# Reshaping a nanobody against a PRC-barrel protein

The target is a PRC-barrel domain-containing protein from Gimesia, or possibly one domain of it. The site spans a short helix, a neighbouring strand and nearby loops.

Target sequence: MNRPTATAELEERVASRNGDPHLRSVEEITGYKIQCMEESLGHVEDMIVDTESWSLRYLVIDTRNWLPGKKVIIAFDWITHFTWDDRKAHVDLTKSQVENAPEYDPRLPVNRAYEAQLYDFYGRPTYW

The binder is a nanobody (VHH) of 112 residues, numbered sequentially along the chain rather than by an antibody scheme.

Starting sequence: EVQLVESGGGLVQAGGSLRLSCVASGIGAGLGFMAWYRQPPGNERDWVATIRGERTTYADSVKGRFTVSRDNAKNTLYLQMNSLEPEDTATYYCWDMTKSIWGQGTLVTVSS

Structure prediction before any mutation:
């Protein structure tokens, strides 16, 4: 069952837990470029959280500059790291994988059927 | 409520080794998706290594020298650092990427 995005609530909870001035908030990573293995692709447009655990589950990627007409998401779990000086979120995915991933429709819930397609396509272990 | 505490830092000669520990505690504590970062004096935090499940990834500067591992029974994340170089001098932090919780850091100083 898809949970609505709760970016503001997540940012508040993250900030109150850490208190570290170097902490990168959820809001701060909005706009970061997605660095695939070969090149940067798109930007973080939004995030999808699991409201039971308040864990980040997915990043919604802004694809308008290179994949118009198609929205995609990637799992937060597939991020290897962030680089703060150049504002990138690094993933060990290829451009071809992201281009051919099952389309994300923001008007529909991210249900288990869609998630199964997504994880099968990428060949990644499920989180469920 | 989850807390991360790093330890194992210290002064070591170039070519030496250290093992850092990061102990997770508190309600909901776990080591699902973890990373090590380091902050050299006067610089931003740099990525060192990430572990999720059986998958590990490393920054190019530490590949072959550093190994991240986890003992879920002890809720402890480890960073084994071998063949240390003066450029490895930094405060090392563990980070729970899912919960966005940082530890307090442990200082590693590598002398020539």
């Amino acid at each position: 069952m898809n949970r609505p995005t709760a970016t503001a609530e997540l940012e508040e909870r993250v900030a109150s837990r850490n208190g570290d001035p170097h902490l990168r908030s959820v809001e701060e990573i909005t706009g970061y470029k997605i660095q695939c293995m070969e090149e940067s692709l798109g930007h973080v447009e939004d995030m999808i959280v699991d409201t039971e655990s308040w864990s980040l589950r997915y990043l919604v990627i802004d694809t308008r500059n290179w994949l118009p007409g198609k929205k995609v998401i990637i799992a937060f779990d597939w991020i290897t790291h962030f680089t703060w000086d150049d504002r990138k979120a690094h993933v060990d995915l290829t451009k071809s994988q992201v281009e051919n991933a099952p389309e994300y429709d923001p008007r529909l819930p991210v249900n288990r059927a869609y998630e199964a397609q997504l994880y099968d396509f990428y060949g990644r272990p499920t989180y469920w | 409520e989850v807390q991360l505490v790093e330890s194992g830092g210290g002064l070591v000669q170039a070519g030496g080794s250290l093992r850092l520990s990061c102990v997770a505690s508190g309600i909901g504590a776990g080591l699902g998706f973890m990373a090590w970062y380091r902050q050299p004096p006067g610089n931003e935090r740099d990525w060192v290594a990430t572990i999720r499940g059986e998958r590990t990834t490393y920054a190019d500067s530490v590949k072959g020298r550093f190994t991240v591992s986890r003992d879920n029974a002890k809720n402890t994340l480890y960073l084994q650092m071998n063949s240390l170089e003066p450029e490895d001098t930094a405060t090392y932090y563990c980070w729970d990427m899912t919960k966005s919780i940082w530890g307090q850091g442990t200082l590693v100083t590598v002398s020539s």

At the outset, the binder's F33 and R52 meet the target's helix at F76 and D77. Its T50, W47, Y37, W95 and M97 lie along the target's stretch from T80 to W84, and its R55 pairs with the target's D92.

All structures and effects of mutations here are computed, not measured. Each design mutates the binder and is compared with the template, the best design up to that point.

## 1. T50Y

Is the T50Y variant predicted to be a weaker or stronger partner for the target?

Far weaker, it appears. T50, in CDR2, rests against the target's T80 and hydrogen-bonds to its backbone. With tyrosine, no reliable binding arrangement emerges. The large ring probably cannot fit where threonine makes this short-range bond.

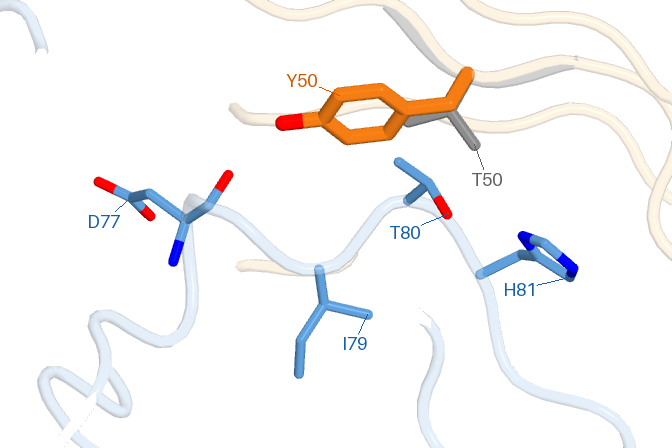
T50Y laid onto the earlier pose near target D77, I79, T80 and H81, with the old side chain gray, the new one orange and target residues blue. Each close-up shows one of several predicted models, with close polar atoms joined by dashes; the text counts only contacts that most of the models share.

## 2. S100F

Could you tell me whether S100F improves the predicted affinity?

Yes, it improves. S100, in CDR3, only grazes the target's R24, whereas phenylalanine settles against target S25, V26, I29, L56, F76 and F82. The ring seems to cover a largely hydrophobic patch that serine leaves unused. S100F enters the template.

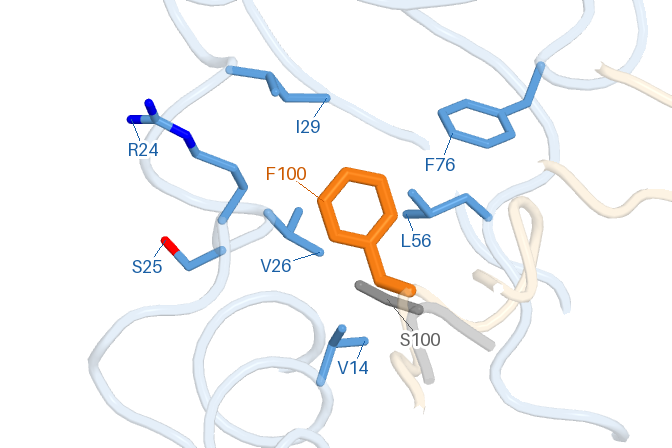
S100F with target V14, R24, S25, V26, I29, L56 and F76.

## 3. T98M

Is the T98M variant expected to bind better than the template, worse, or the same?

About the same. Position 98, in CDR3, shares a backbone-to-backbone hydrogen bond with the target's L56, which needs no particular side chain. Methionine keeps it and adds contact with target S55, apparently worth little. The template retains T98.

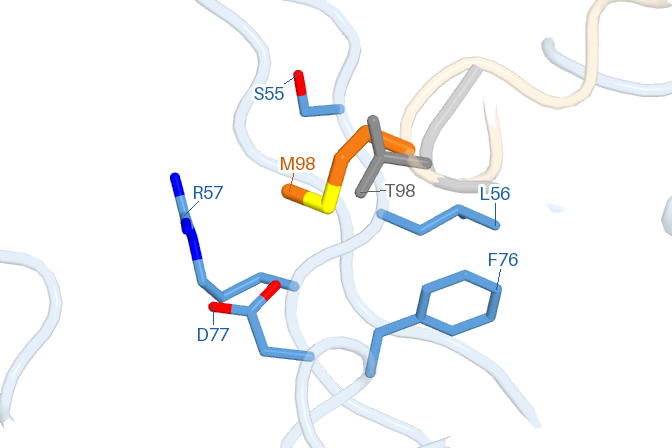
T98M with target S55, L56, R57, F76 and D77.

## 4. T50L/I101L

Could you say whether T50L/I101L is a favourable change for predicted binding?

No, strongly unfavourable. The complex can no longer be modelled with confidence. I101, in CDR3, has no consistent target contact in the template, while leucine at 50 lacks the hydroxyl to bond with the target's T80 backbone. T50L is the likelier cause, though neither mutation is tested alone.

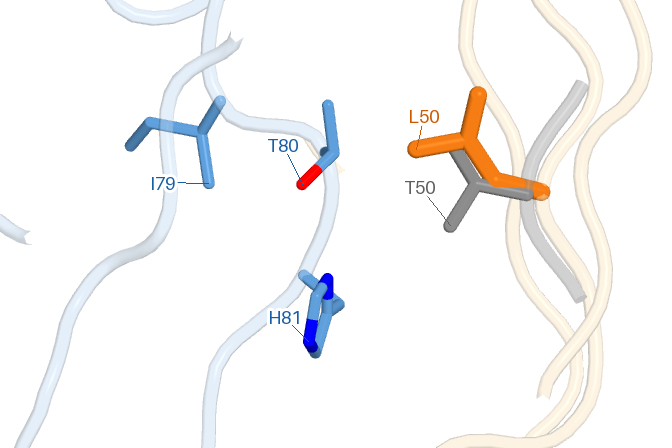
T50L with target I79, T80 and H81.

## 5. T57S/F100G

Where does the T57S/F100G variant stand relative to the template in predicted binding?

Behind it. Threonine and serine at CDR2 position 57 both just brush the target's T80. Glycine at 100 gives up the ring's hydrophobic packing and only skims target H22 and S25. That loss probably explains the drop, despite a new contact between binder F33 and target I79.

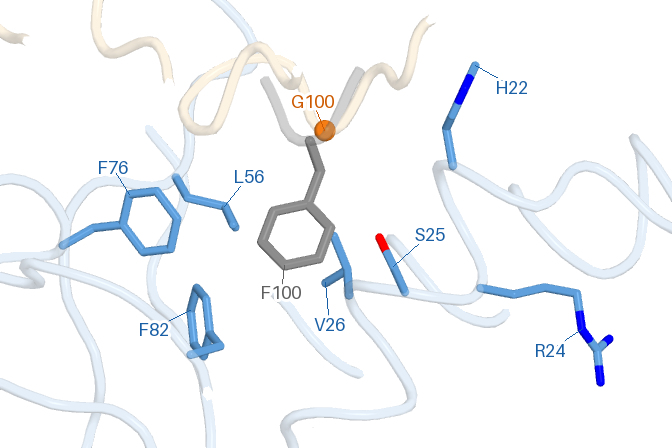
F100G with target H22, R24, S25, V26, L56, F76 and F82.

## 6. T98R

Is the T98R variant a weaker or stronger partner in the prediction?

Stronger, it appears. Arginine preserves the backbone bond to target L56 and forms a salt bridge with target D77. The binder's K99 also gains a hydrogen bond to the backbone of target S53. Since the long but uncharged methionine made little difference, positive charge is the likely benefit. T98R joins S100F in the template.

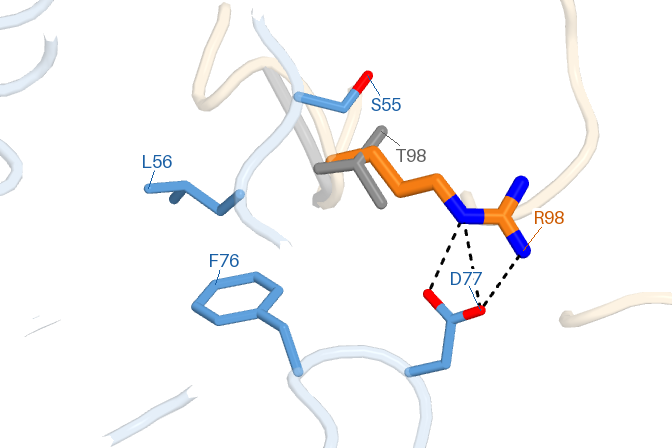
T98R with target S55, L56, F76 and D77.

## 7. F100I

Does F100I improve the modelled affinity for the target?

No, it drops sharply. Phenylalanine touches target S25, V26, I29, L56 and F76, but isoleucine holds on to L56 alone. Binder F33 also loses target F76, while binder K99 gains a hydrogen bond to target S55. Hydrophobicity seems insufficient here: a shorter, branched side chain cannot span the patch as the flat ring does.

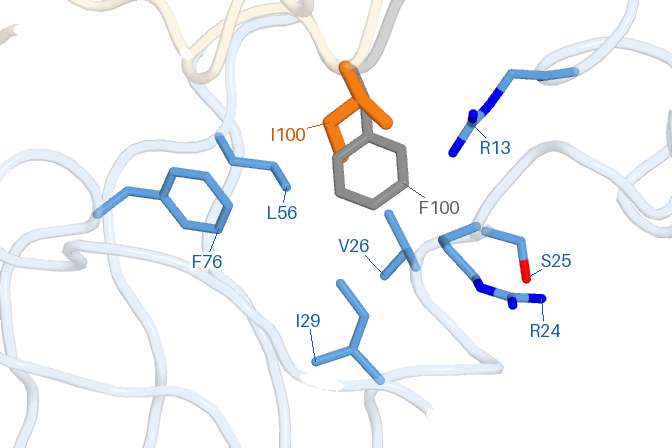
F100I with target R13, R24, S25, V26, I29, L56 and F76.

## 8. R98L

Is the R98L variant computed to bind better, worse, or the same?

Worse. Leucine retains the backbone bond to target L56 but cannot form the salt bridge with target D77, and binder K99 lets go of target S53. A new backbone hydrogen bond between binder R45 and target W84 does not make up for this. The result again points to the value of charge at 98.

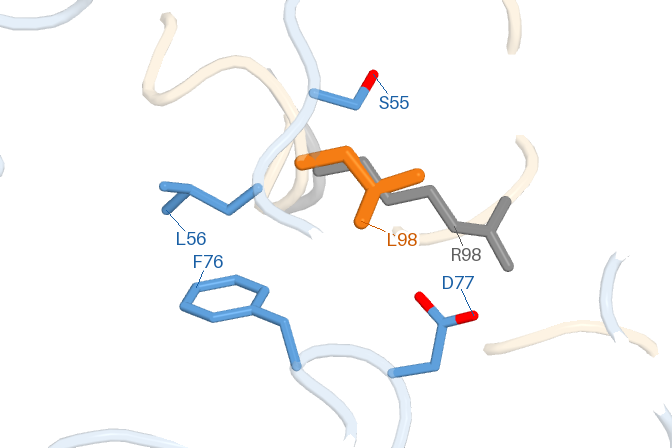
R98L with target S55, L56, F76 and D77.

## 9. F33M

Would you say F33M is a favourable change for predicted binding?

It is roughly neutral. In CDR1, methionine lies against target F76 and D77 as phenylalanine does, and also reaches I79. Binder R52 trades its packing on target D77 for hydrogen bonds to the backbone of target W78 and I79, and binder R45 bonds to target W84. Position 33 seems not to need a ring, but the template keeps F33.

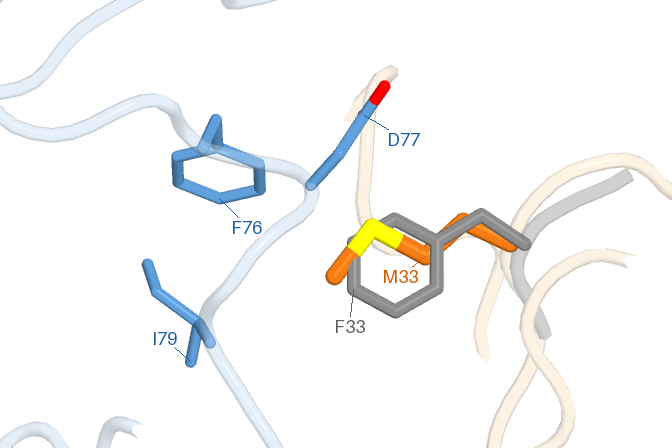
F33M with target F76, D77 and I79.

## 10. R98V/F100G

Where does R98V/F100G stand against the template in modelled binding?

Behind it. Valine loses both the salt bridge to target D77 and the backbone bond to L56, and glycine leaves the hydrophobic patch uncovered. The binder moves on the target, bringing its W47 and T57 against target T80. Both mutations plausibly contribute, but their shares cannot be separated.

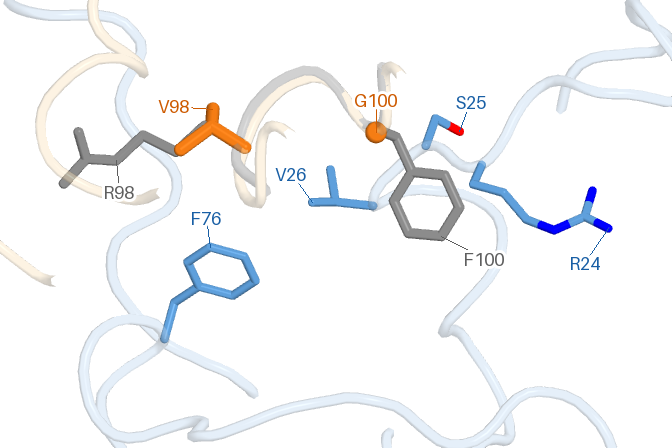
R98V/F100G with target R24, S25, V26 and F76, the old binder laid onto the new pose.

## 11. R55K

Is the R55K variant expected to be a weaker or stronger partner?

Apparently neither. R55, in CDR2, forms a salt bridge with the target's D92 but also sits near the positively charged target R124. Lysine keeps the bridge without that close approach, to no clear advantage. Either basic residue seems to serve, and R55 stays.

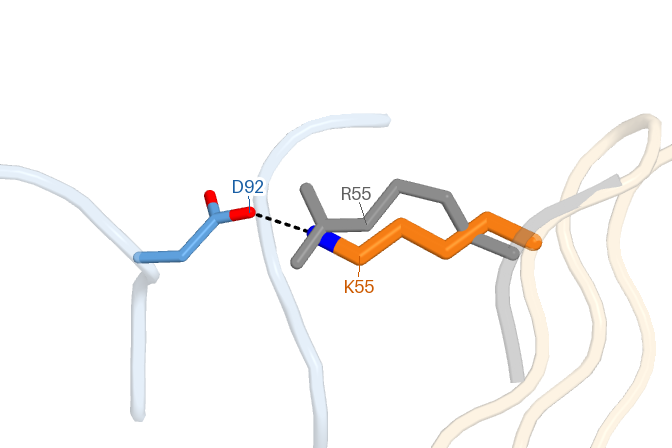
R55K with target D92.

## 12. F100M

Can you tell me whether F100M improves the predicted affinity?

No, it drops. Methionine still reaches target V26, I29 and L56, but loses S25 and F76, while binder I101 picks up target R17. This flexible chain covers more of the patch than isoleucine and costs less, yet probably lacks the breadth of an aromatic ring.

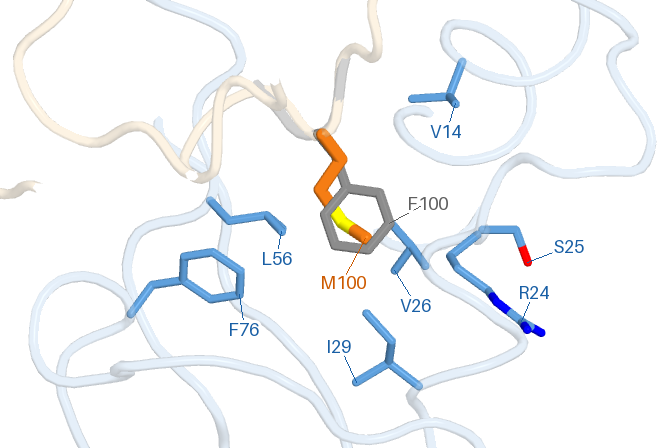
F100M with target V14, R24, S25, V26, I29, L56 and F76.

## 13. R98G/F100S

Is the R98G/F100S variant predicted to bind better, worse, or the same?

Far worse. Glycine keeps the backbone bond to target L56 but loses the bridge to D77, and serine makes only glancing contact with target R24, V26 and L56. Binder K99 loses target S53 too. Removing both charge and ring is the likely cause, though the contacts do not explain why this costs more than R98V/F100G.

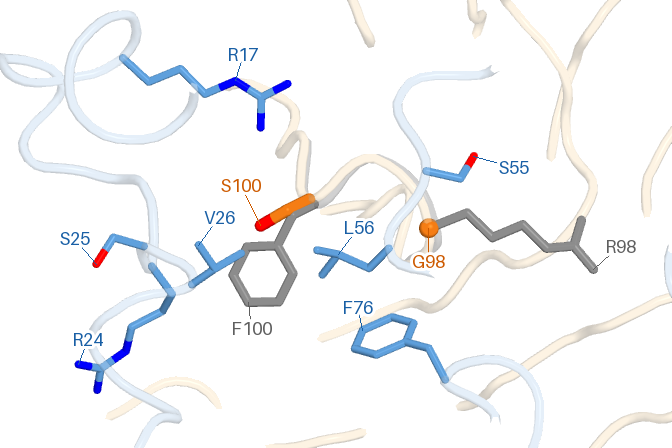
R98G/F100S with target R17, R24, S25, V26, S55, L56 and F76.

## 14. F33L/R52Y

Could you say whether F33L/R52Y is favourable for computed binding?

Yes, strongly favourable. Leucine takes over the packing on target F76 and D77. In CDR2, R52 lies against target D77 and bonds to its backbone, but sits near the like-charged target R124. Tyrosine also packs on and hydrogen-bonds to D77, without that repulsion.

Elsewhere, binder R45, M97 and R98 gain contacts with target W84, I79 and S55, respectively, while binder R55, K99 and F100 lose target D92, S53 and F76. Relief of repulsion and a better fit may both help, but neither mutation is isolated. Both enter the template.

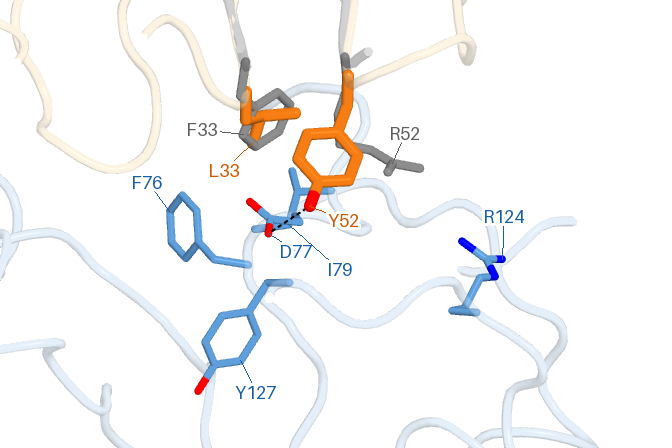
F33L/R52Y with target F76, D77, I79, R124 and Y127.

## 15. L33Y

Where does the L33Y variant stand relative to the template in predicted binding?

Far behind. Tyrosine keeps leucine's contacts and adds hydrogen bonds to the backbone of target F76 and I79, but the binder shifts. Its R55 regains target D92, among other gains, while its E44, R45 and R98 lose bonds to target R24, W84 and S55, respectively. Leucine, methionine and phenylalanine are all accommodated in their own settings, so making room for the hydroxyl may be what disturbs the fit.

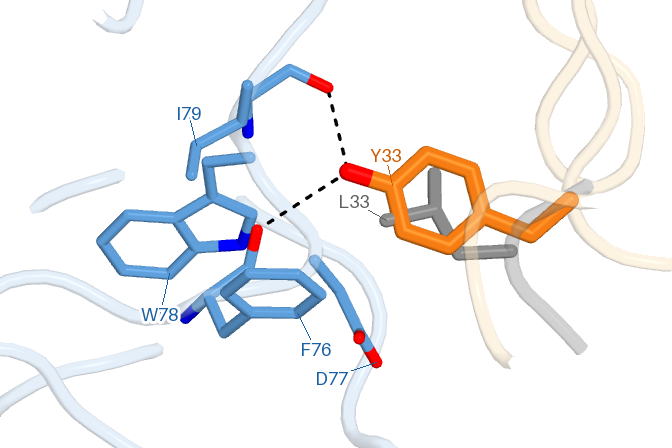
L33Y with target F76, D77, W78 and I79.

## 16. F100E

Is the F100E variant modelled as a weaker or stronger partner?

Much weaker, it appears. In this template, F100 nestles against target V14, S25, V26, I29 and L56, and its backbone bonds to target N18. Glutamate yields no dependable placement of the binder. Burying a negative charge among these mostly nonpolar residues is probably too costly.

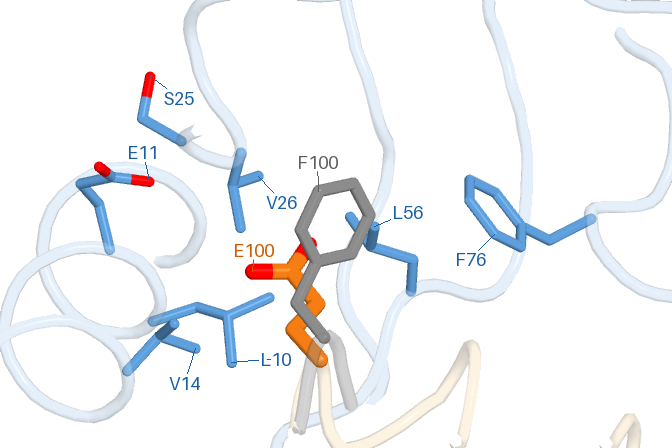
F100E laid onto the earlier pose, with target L10, E11, V14, S25, V26, L56 and F76.

## 17. T50D/R98A

Does T50D/R98A improve the predicted affinity for the target?

No, it falls steeply, and the binder's position becomes uncertain. Aspartate replaces the hydroxyl that bonds to the target's T80 backbone with a charged group. Alanine cannot supply arginine's salt bridge to target D77, hydrogen bond to S55 or extended packing along L56 and F76. Either mutation could be damaging, and their effects are not separated.

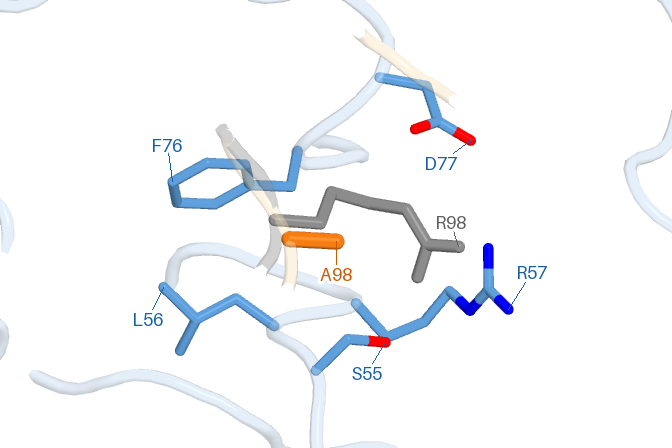
R98A laid onto the earlier pose, with target S55, L56, R57, F76 and D77.

## The resulting design

Which design comes out on top?

Design 14, which carries F33L/R52Y/T98R/S100F. It is predicted to bind far better than the starting nanobody, and its interface is modelled with confidence.

Final sequence: EVQLVESGGGLVQAGGSLRLSCVASGIGAGLGLMAWYRQPPGNERDWVATIYGERTTYADSVKGRFTVSRDNAKNTLYLQMNSLEPEDTATYYCWDMRKFIWGQGTLVTVSS

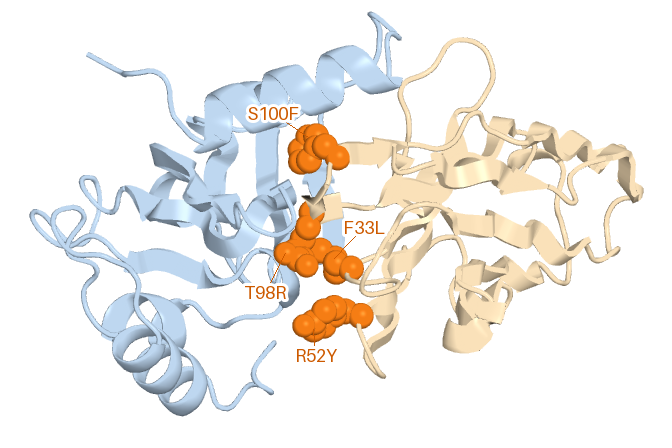
The whole final complex, with the target pale blue, the binder pale orange and side chains that differ from the start as orange spheres.

## What the target wants

What do the predictions favour in a binder?

In CDR3, they favour phenylalanine at 100, covering the target's patch around V26, I29 and L56, and arginine at 98, pairing with target D77 while its backbone bonds to L56. Beside the target's F76 and D77, they favour leucine at 33 together with tyrosine at 52. Threonine is best kept at 50, against target T80, while arginine and lysine perform alike at 55.

The binder's Y37, W47, W95 and M97 supply mostly aromatic and hydrophobic packing along target I79 to W84, though none is mutated here, so their individual worth is unknown.

The predictions discourage small, aliphatic or acidic residues at 100, loss of the positive charge at 98, and tyrosine at 33 or 50. Extra contacts alone are not enough, especially when they come with a shift that breaks bonds elsewhere.